Designing a minibinder for a TetR family transcriptional regulator from Chromobacteriaceae

Target sequence: MARKTREEAEQTRQQLLDAAEQLFSEQGVSRTTLAEIATAAGLTRGAVYWHFQNKLDLYRAMLDRVSPSFDDMREQLLLVANTDPAQALWQHSHRLLALIEHDPQVRRILLILFMRSEYVGELAPIHEECIAHMHEARGLLSQVVGAAKARGQTYDCVDPDEVAVALQSLHDGLMTRLLVDRPCPDATLAASRLLQYLYRGIFLPPVMEQLTTCG

Starting 65-residue binder: MIRFLRKLFQKYRYSKNFKKEFEKIYRKFRRLLKDSGNRLLGNYLKYFFKRQYRRYFGEDFPDFR

Folding the sequences together gives this model.
């Protein structure tokens, strides 16, 4: 009885999040109410308020659906970076773009986060959190580039902070193409070629040959 | 590891000892990562715990000794 009721509540919670993702991507977060989400899920207004205090609470739960995938990638970046920082960066860039290309839920939630949300009001805390995440992610990239430089994998003129900005900028631009410029046949192959243009200015030729031959 | 930690926090979320368990988990993993010599992963793990702590308890992450 209690175990079955918890399973039913969890299923209802997921139905509400599915409806929210659909409505948010179609009409934007500001124009979507919790009541509309309940109706779209085939549920009562009371059901949505049972699960979520407000739209911000629901929005955070939506983001949590994909946060583990990005955490997994960061973990892998840092595990590989412990032994081969250049390989870690190379694999990370490709994993990121492959995740976005091949996971429709990741694409949908990223589209909502970056292109369907207004951050000047109720969602301002989300914006602050995104900025903090961007700074932390850039810091991690800079540290891995610095490790690559310390191991002699990069040209001497490479500045880890500047490279981290460049990598993050390219990743964001390629993400945007994957989200809005569809259909995009061979998007991963095209992205890999664009990544090589950047990485060949960073990593020494023997390192680049190893990355592109082994991969 | 991070995926496992998320599941573990959800399991303990409604426990009256959750804050205490959170602190124990952090200290254990911090020691494991320090012993492994993976400074980059250790730094990221500290950031991850800081974010989860603020999310669950509404407080800034203390410096656990």
């Amino acid at each position: 009885m209690a175990r079955k009721t918890r399973e039913e509540a969890e299923q209802t919670r997921q139905q509400l999040l599915d409806a929210a993702e659909q409505l948010f991507s179609e009409q934007g977060v500001s124009r979507t109410t919790l009541a509309e989400i309940a109706t779209a899920a085939g549920l009562t207004r009371g059901a949505v308020y049972w699960h979520f205090q407000n739209k911000l609470d629901l929005y955070r739960a939506m983001l949590d659906r994909v946060s583990p995938s990005f955490d997994d990638m960061r973990e892998q970046l840092l595990l590989v970076a412990n032994t081969d920082p250049a390989q870690a960066l190379w694999q990370h860039s490709h994993r990121l773009l492959a995740l976005i290309e091949h996971d429709p839920q990741v694409r949908r939630i990223l589209l909502i986060l970056f292109m369907r949300s207004e951050y000047v009001g109720e969602l301002a805390p989300i914006h602050e959190e995104c900025i903090a995440h961007m700074h932390e992610a850039r810091g991690l990239l800079s540290q891995v580039v610095g490790a690559a430089k310390a191991r002699g994998q990069t040209y001497d003129c490479v500045d880890p902070d500047e490279v981290a900005v460049a990598l993050q900028s390219l990743h964001d631009g390629l993400m945007t193409r994957l989200l809005v410029d569809r259909p995009c046949p061979d998007a991963t192959l095209a992205a890999s070629r664009l990544l090589q243009y950047l990485y060949r200015g960073i990593f020494l030729p023997p390192v680049m040959e190893q990355l592109t031959t082994c991969g | 590891m991070i995926r496992f930690l998320r599941k573990l926090f959800q399991k303990y979320r409604y426990s009256k000892n959750f804050k205490k368990e959170f602190e124990k988990i952090y200290r254990k993993f911090r020691r494991l990562l320090k012993d492994s010599g993976n400074r980059l992963l250790g730094n990221y793990l500290k950031y991850f715990f800081k974010r989860q702590y603020r999310r669950y308890f509404g407080e800034d992450f203390p410096d656990f000794r």

All structures, and all verdicts on whether a change strengthened, weakened or preserved binding, were computed rather than measured.

1. Carrying R3A/R6M/N38H/F48V, the binder was predicted to attach about as firmly as the starting design, the initial reference. In helix 1, Arg3 and Arg6 had formed salt bridges with the target's Asp72 and Asp71, which Ala3 and Met6 could not keep. His38, in a loop, lost a hydrogen bond to the backbone of target Leu78. These bonds seemed dispensable, at least in this combination, and the reference stood.

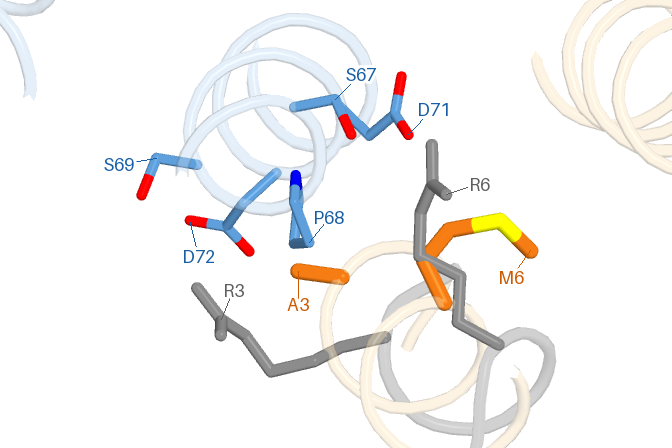
R3A and R6M near target Pro68, Asp71 and Asp72, with old side chains gray, new ones orange and target residues blue. Dashes in these pictures mark polar contacts in a single prediction; the description keeps to bonds found in a majority of the models.

2. Predicted binding after R3L/L41F/Y44A/R51D was much weaker, and the variant could not be placed reliably on the target. In helix 3, Tyr44 had hydrogen-bonded to target Asp71 and rested against Arg74, Leu78 and Leu140, a span alanine cannot cover. Leu41 had met the target's Leu78 and Leu79, and Arg51 had bonded to its His133. Any of these changes could have contributed.

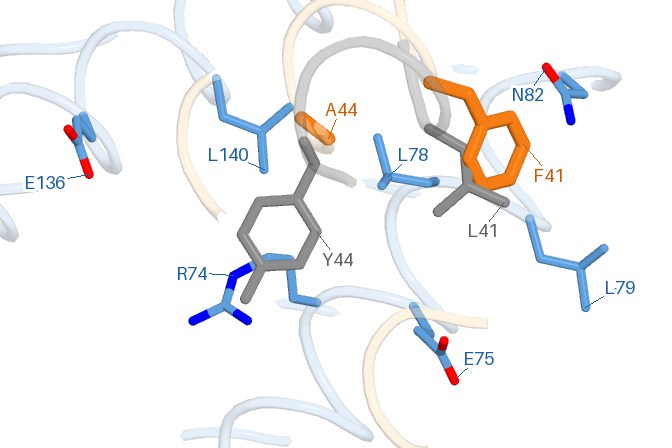
Y44A and L41F beside target Arg74, Leu78, Leu79 and Leu140.

3. With R13K/D63G, predicted affinity stayed about where it was. Neither binder position, in helix 1 and the final loop respectively, touched the target consistently before or after, which probably explained the tolerance. The reference was unchanged.

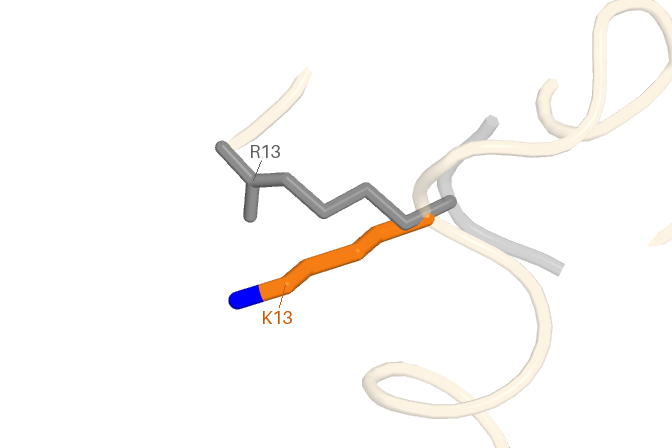
R13K, with no target residue close enough to be drawn.

4. Put simply, L33F/L40A/G42R/Y44R made the binder stick far less tightly in the prediction, with no dependable bound structure. Leu33 and Gly42 had made no lasting target contact, but Leu40 had lain against target Gln143 and Val144. Shrinking it while putting a charge in place of the Tyr44 ring plausibly spoiled the nonpolar face of helix 3.

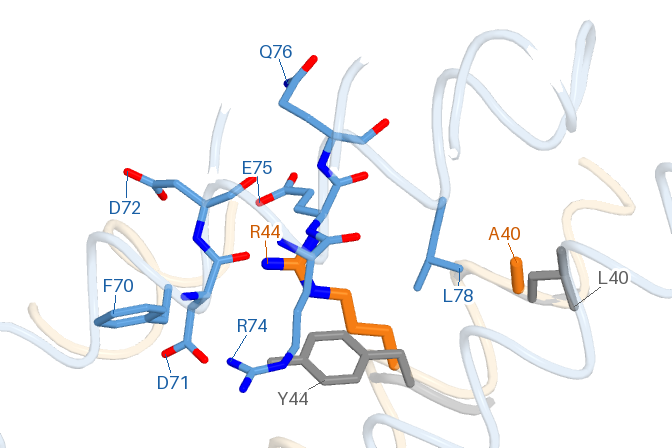
Y44R and L40A, laid onto the reference pose, near target Asp71, Arg74, Glu75 and Leu78.

5. The I2Y/R3V/R6Y/Y44N variant was expected to attach about as firmly as the reference, which was retained. Tyr6 hydrogen-bonded to target Asp71 and lay along Asp64, Ser67 and Pro68, while Tyr2 spread over Asp71, Asp72 and Glu75. Val3 gave up the salt bridge at its position. Asn44 still reached target Leu78 and Leu140 but lost Asp71 and Arg74. Gains in helix 1 may have offset these losses.

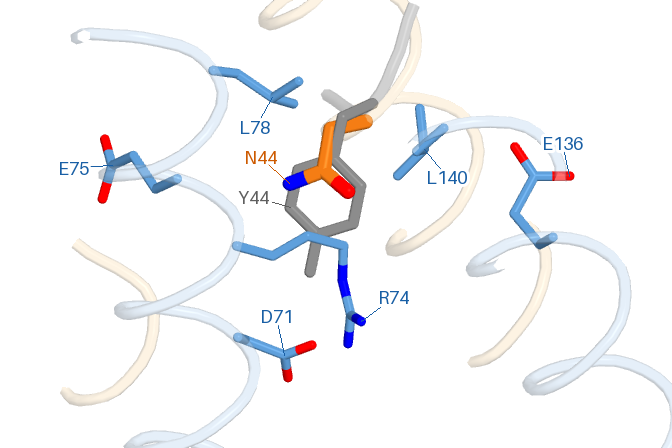
Y44N among target Asp71, Arg74, Leu78 and Leu140.

6. Computed binding after R6Y/F48V was much stronger, and this variant became the reference. Tyr6 traded the arginine's salt bridge for a hydrogen bond to the same target Asp71, and also settled against Ser67 and Pro68. Tyrosine suits such a spot, offering a ring to cover proline and a hydroxyl for the carboxylate. Binder Gln10 also gained a hydrogen bond to target Glu10. Val48 only grazed Asp71, as Phe48 had, so Tyr6 seemed the likelier cause, though it was never tested alone.

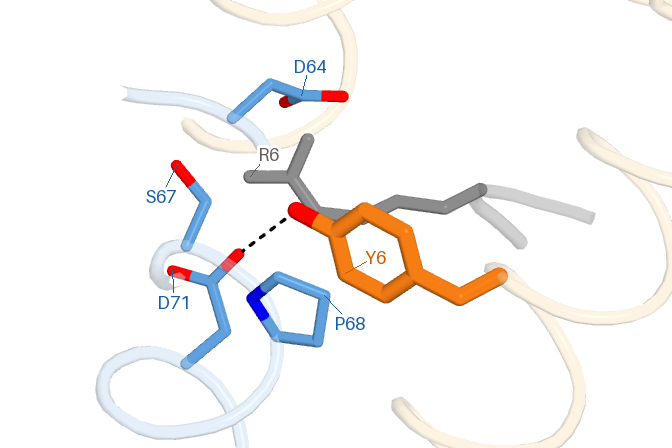
R6Y beside target Ser67, Pro68 and Asp71.

7. With Y6N/Y56R, predicted affinity fell sharply. Asn6 kept contact with target Pro68 but lost Ser67 and Asp71, and binder Arg55 lost its hydrogen bond to Ser67. Tyr56 had merely brushed target Asp64, and Arg56 found no regular partner. The simplest reading was that asparagine was too short to do the work of Tyr6.

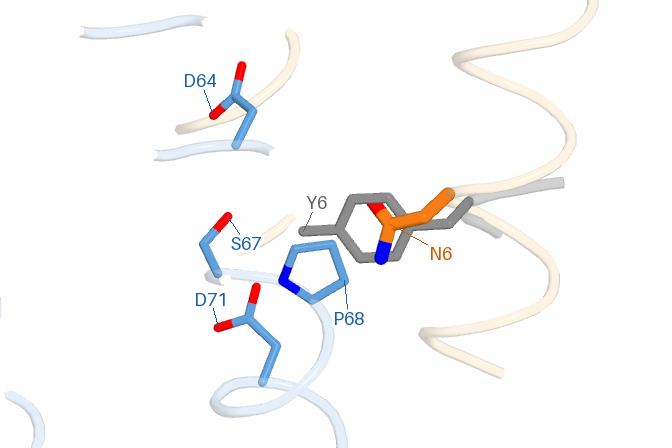
Y6N near target Ser67, Pro68 and Asp71.

8. Y14R/L32R/L40M/Q52E made the binder stick less tightly in the model. Tyr14, in a loop, had nestled against target Arg6, Ala9, Glu10 and Trp50 and hydrogen-bonded to Glu10; Arg14 instead sat near the like charge of target Arg13. In helix 3, Glu52 lost the glutamine's hydrogen bond to target Asp64, which would tend to repel another carboxylate. Met40 kept the leucine's contacts, and position 32 stayed off the interface.

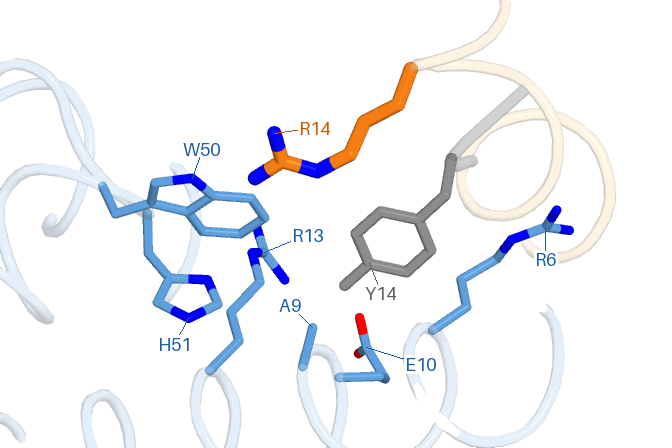
Y14R near target Arg6, Glu10, Arg13 and Trp50.

9. Carrying F9L/Q10E, the binder was predicted to hold on about equally well, and the reference stood. Position 9 in helix 1 had no regular target partner. Binder Glu10 exchanged the glutamine's hydrogen bond with target Glu10 for a pairing of like charges, yet at no evident cost, suggesting that the bond mattered little.

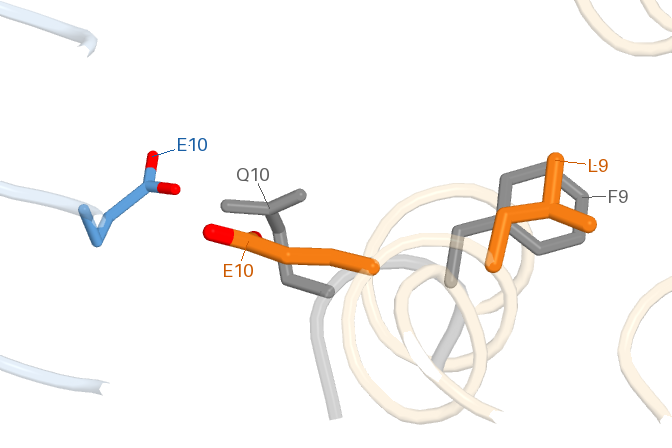
Q10E and F9L with target Glu10.

10. Binding after L41F/Y44L was predicted to be weaker. Phe41 kept target Glu75 and Leu78 but lost Leu79. Leu44 touched target Arg74, Glu75 and Leu78, but lacked the tyrosine's hydrogen bond to Asp71 and its contact with Leu140. Nonpolar character alone was apparently not enough here, and shape probably mattered too.

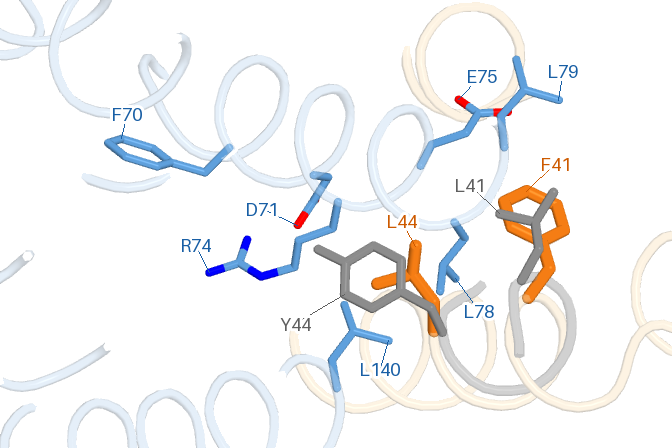
Y44L and L41F among target Asp71, Leu78, Leu79 and Leu140.

11. With R13K/Q52E, modelled affinity fell. Lys13 escaped the arginine's closeness to target Arg13, but Glu52 again lost the bond to Asp64, and the binder's Gln10 and Tyr14 lost their bonds to target Glu10. Since R13K had been tolerated on the earlier reference and Q52E recurred from variant 8, suspicion fell on Glu52.

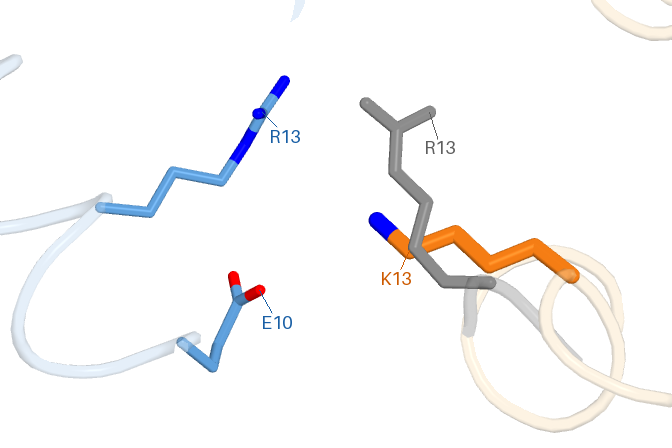
R13K near target Glu10 and Arg13.

12. Q10R/Y14D/G42E/V48F left the binder sticking about as before in the prediction, so the reference stayed. Arg10 lost the bond to target Glu10, and Asp14 kept only a glancing contact with target Arg6, though binder Arg13 gained a salt bridge to Glu10. Glu42 made no lasting contact, and Phe48 leaned on target Asp71. Tyr14 thus appeared replaceable, and the tolerated return of Phe48 favored Tyr6 as the source of the gain in variant 6.

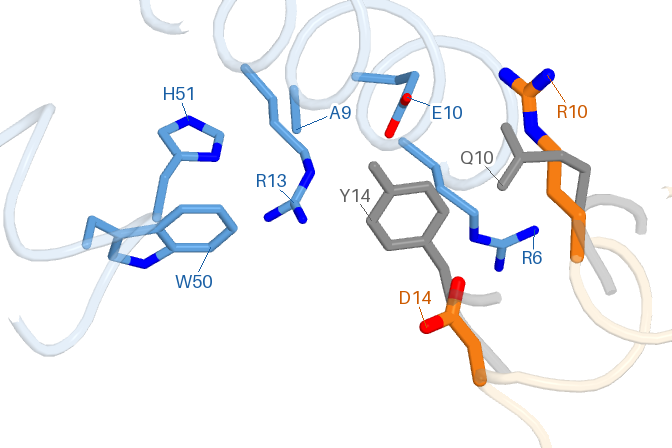
Y14D and Q10R near target Arg6, Glu10 and Arg13.

13. Carrying Y6D/Q10L/N38E/Y56F, the binder was expected to attach far less firmly, and its position on the target became uncertain. Asn38 and Tyr56 had touched the target only lightly, and Gln10 had tolerated other replacements. That pointed to Asp6, which removed the ring and would have put a negative charge near target Asp71.

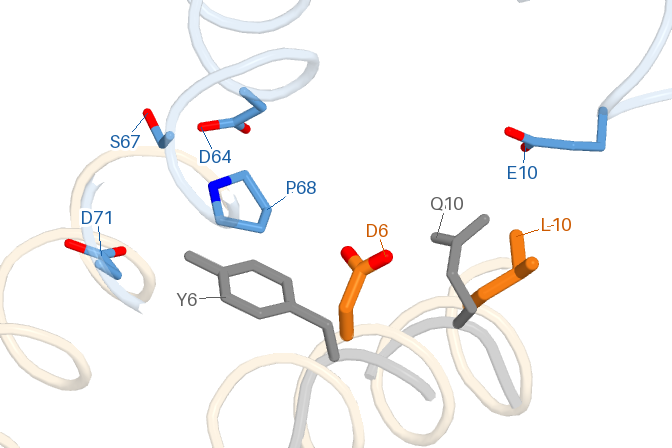
Y6D and Q10L near target Glu10, Pro68 and Asp71.

14. Computed binding after I2Y/R3F/Q10A/L40G was much weaker, with no trustworthy arrangement of the complex. Ile2 had lain against target Asp71, Asp72 and Glu75, and Arg3 had paired with Asp72, but positions 2, 3 and 10 had all accepted changes before. Gly40 was a plausible culprit, since it removed the side chain that met target Leu78 and Gln143, and glycine tends to destabilize helices.

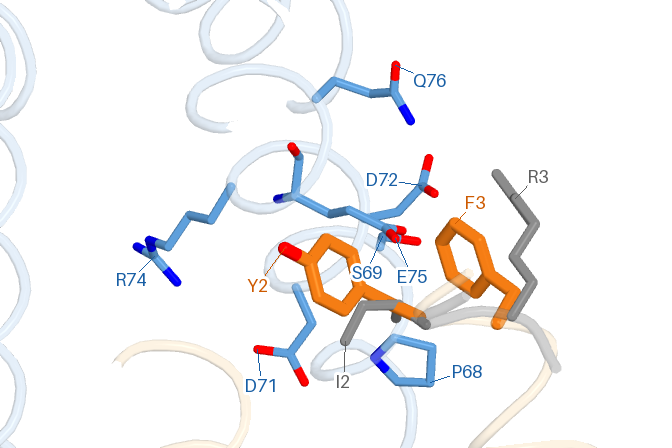
I2Y and R3F, laid onto the reference pose, near target Asp71, Asp72 and Glu75.

15. With M1R/Y6F/Y14W/L40E, predicted affinity dropped steeply, and no reliable complex emerged. Phe6 lacked the hydroxyl for bonding to target Asp71, while Glu40 would have brought a charge next to target Leu78. Met1 had bonded to target Glu75 through its backbone, and Trp14 enlarged the ring that had faced target Glu10. The effects could not be separated.

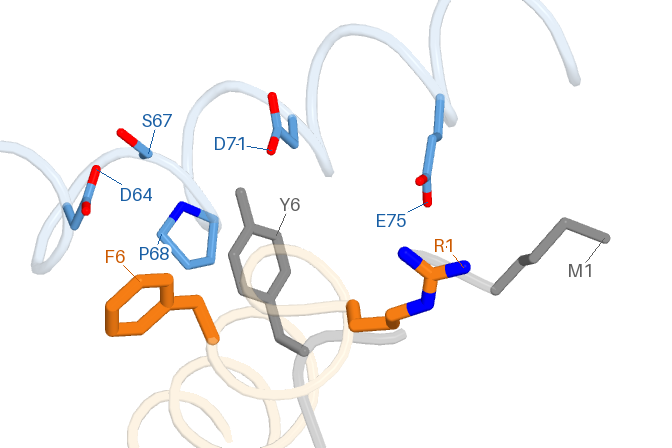
Y6F and M1R near target Pro68, Asp71 and Glu75.

16. Put simply, F4E/K7R/S15E/N43R made the binder stick more tightly in the prediction, and this variant became the reference. None of the old residues had held a consistent target contact. Glu15, in the loop after helix 1, now formed a salt bridge with target Arg6, and Arg43 in helix 3 just reached target Glu136. Glu4 and Arg7 stayed off the interface. The new charge pair was the most visible explanation, but no variant isolated it.

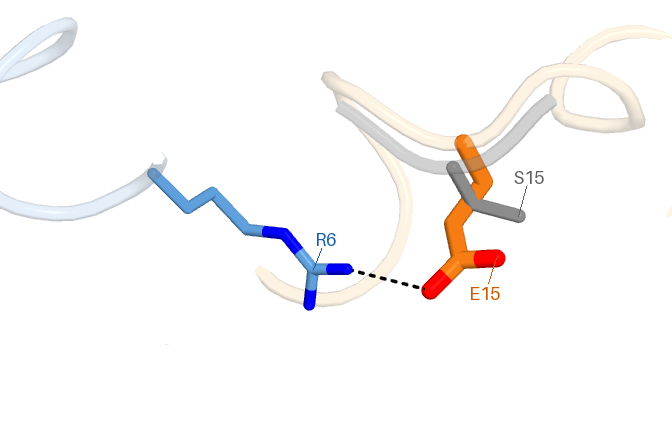
S15E with target Arg6.

The best design overall was variant 16, which combined R6Y/F48V with F4E/K7R/S15E/N43R. Its modelled interface was confident, and it was predicted to bind much more strongly than the start.

Final sequence: MIRELYRLFQKYRYEKNFKKEFEKIYRKFRRLLKDSGNRLLGRYLKYVFKRQYRRYFGEDFPDFR

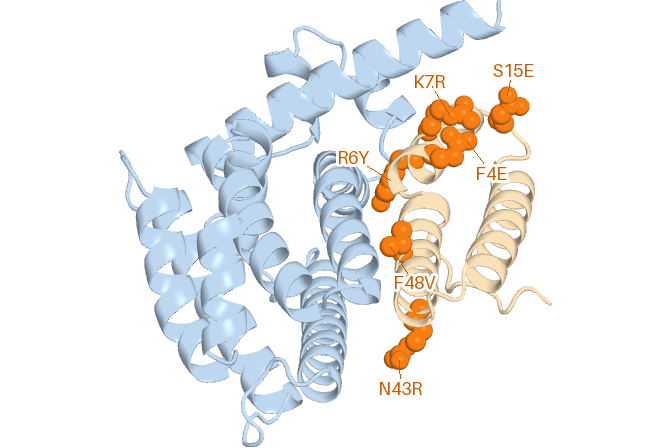
The whole final complex, with the target pale blue, the binder pale orange and side chains that differ from the start as orange spheres.

For this target, the predictions favored two main anchors. One was tyrosine at binder position 6, covering target Pro68 and hydrogen-bonding to Asp71. The other was the helix 3 group of Leu40, Leu41 and Tyr44 around target Leu78, with Tyr44 also reaching Asp71 and Leu140. Around these, they favored neutral Gln52 and positive Arg55 facing target Asp64, and an acidic residue at position 15 facing target Arg6. Binder positions 3, 10, 14 and 48 looked more forgiving.

The predictions disfavored variants with Asn, Asp or Phe at position 6, tiny or charged residues at 40, Phe at 41, or Glu at 52. They also disfavored those with Ala, Arg or Leu at 44, although Asn was tolerated there when Tyr2 and Tyr6 arrived with it. Because every variant carried several replacements, each preference remained an inference.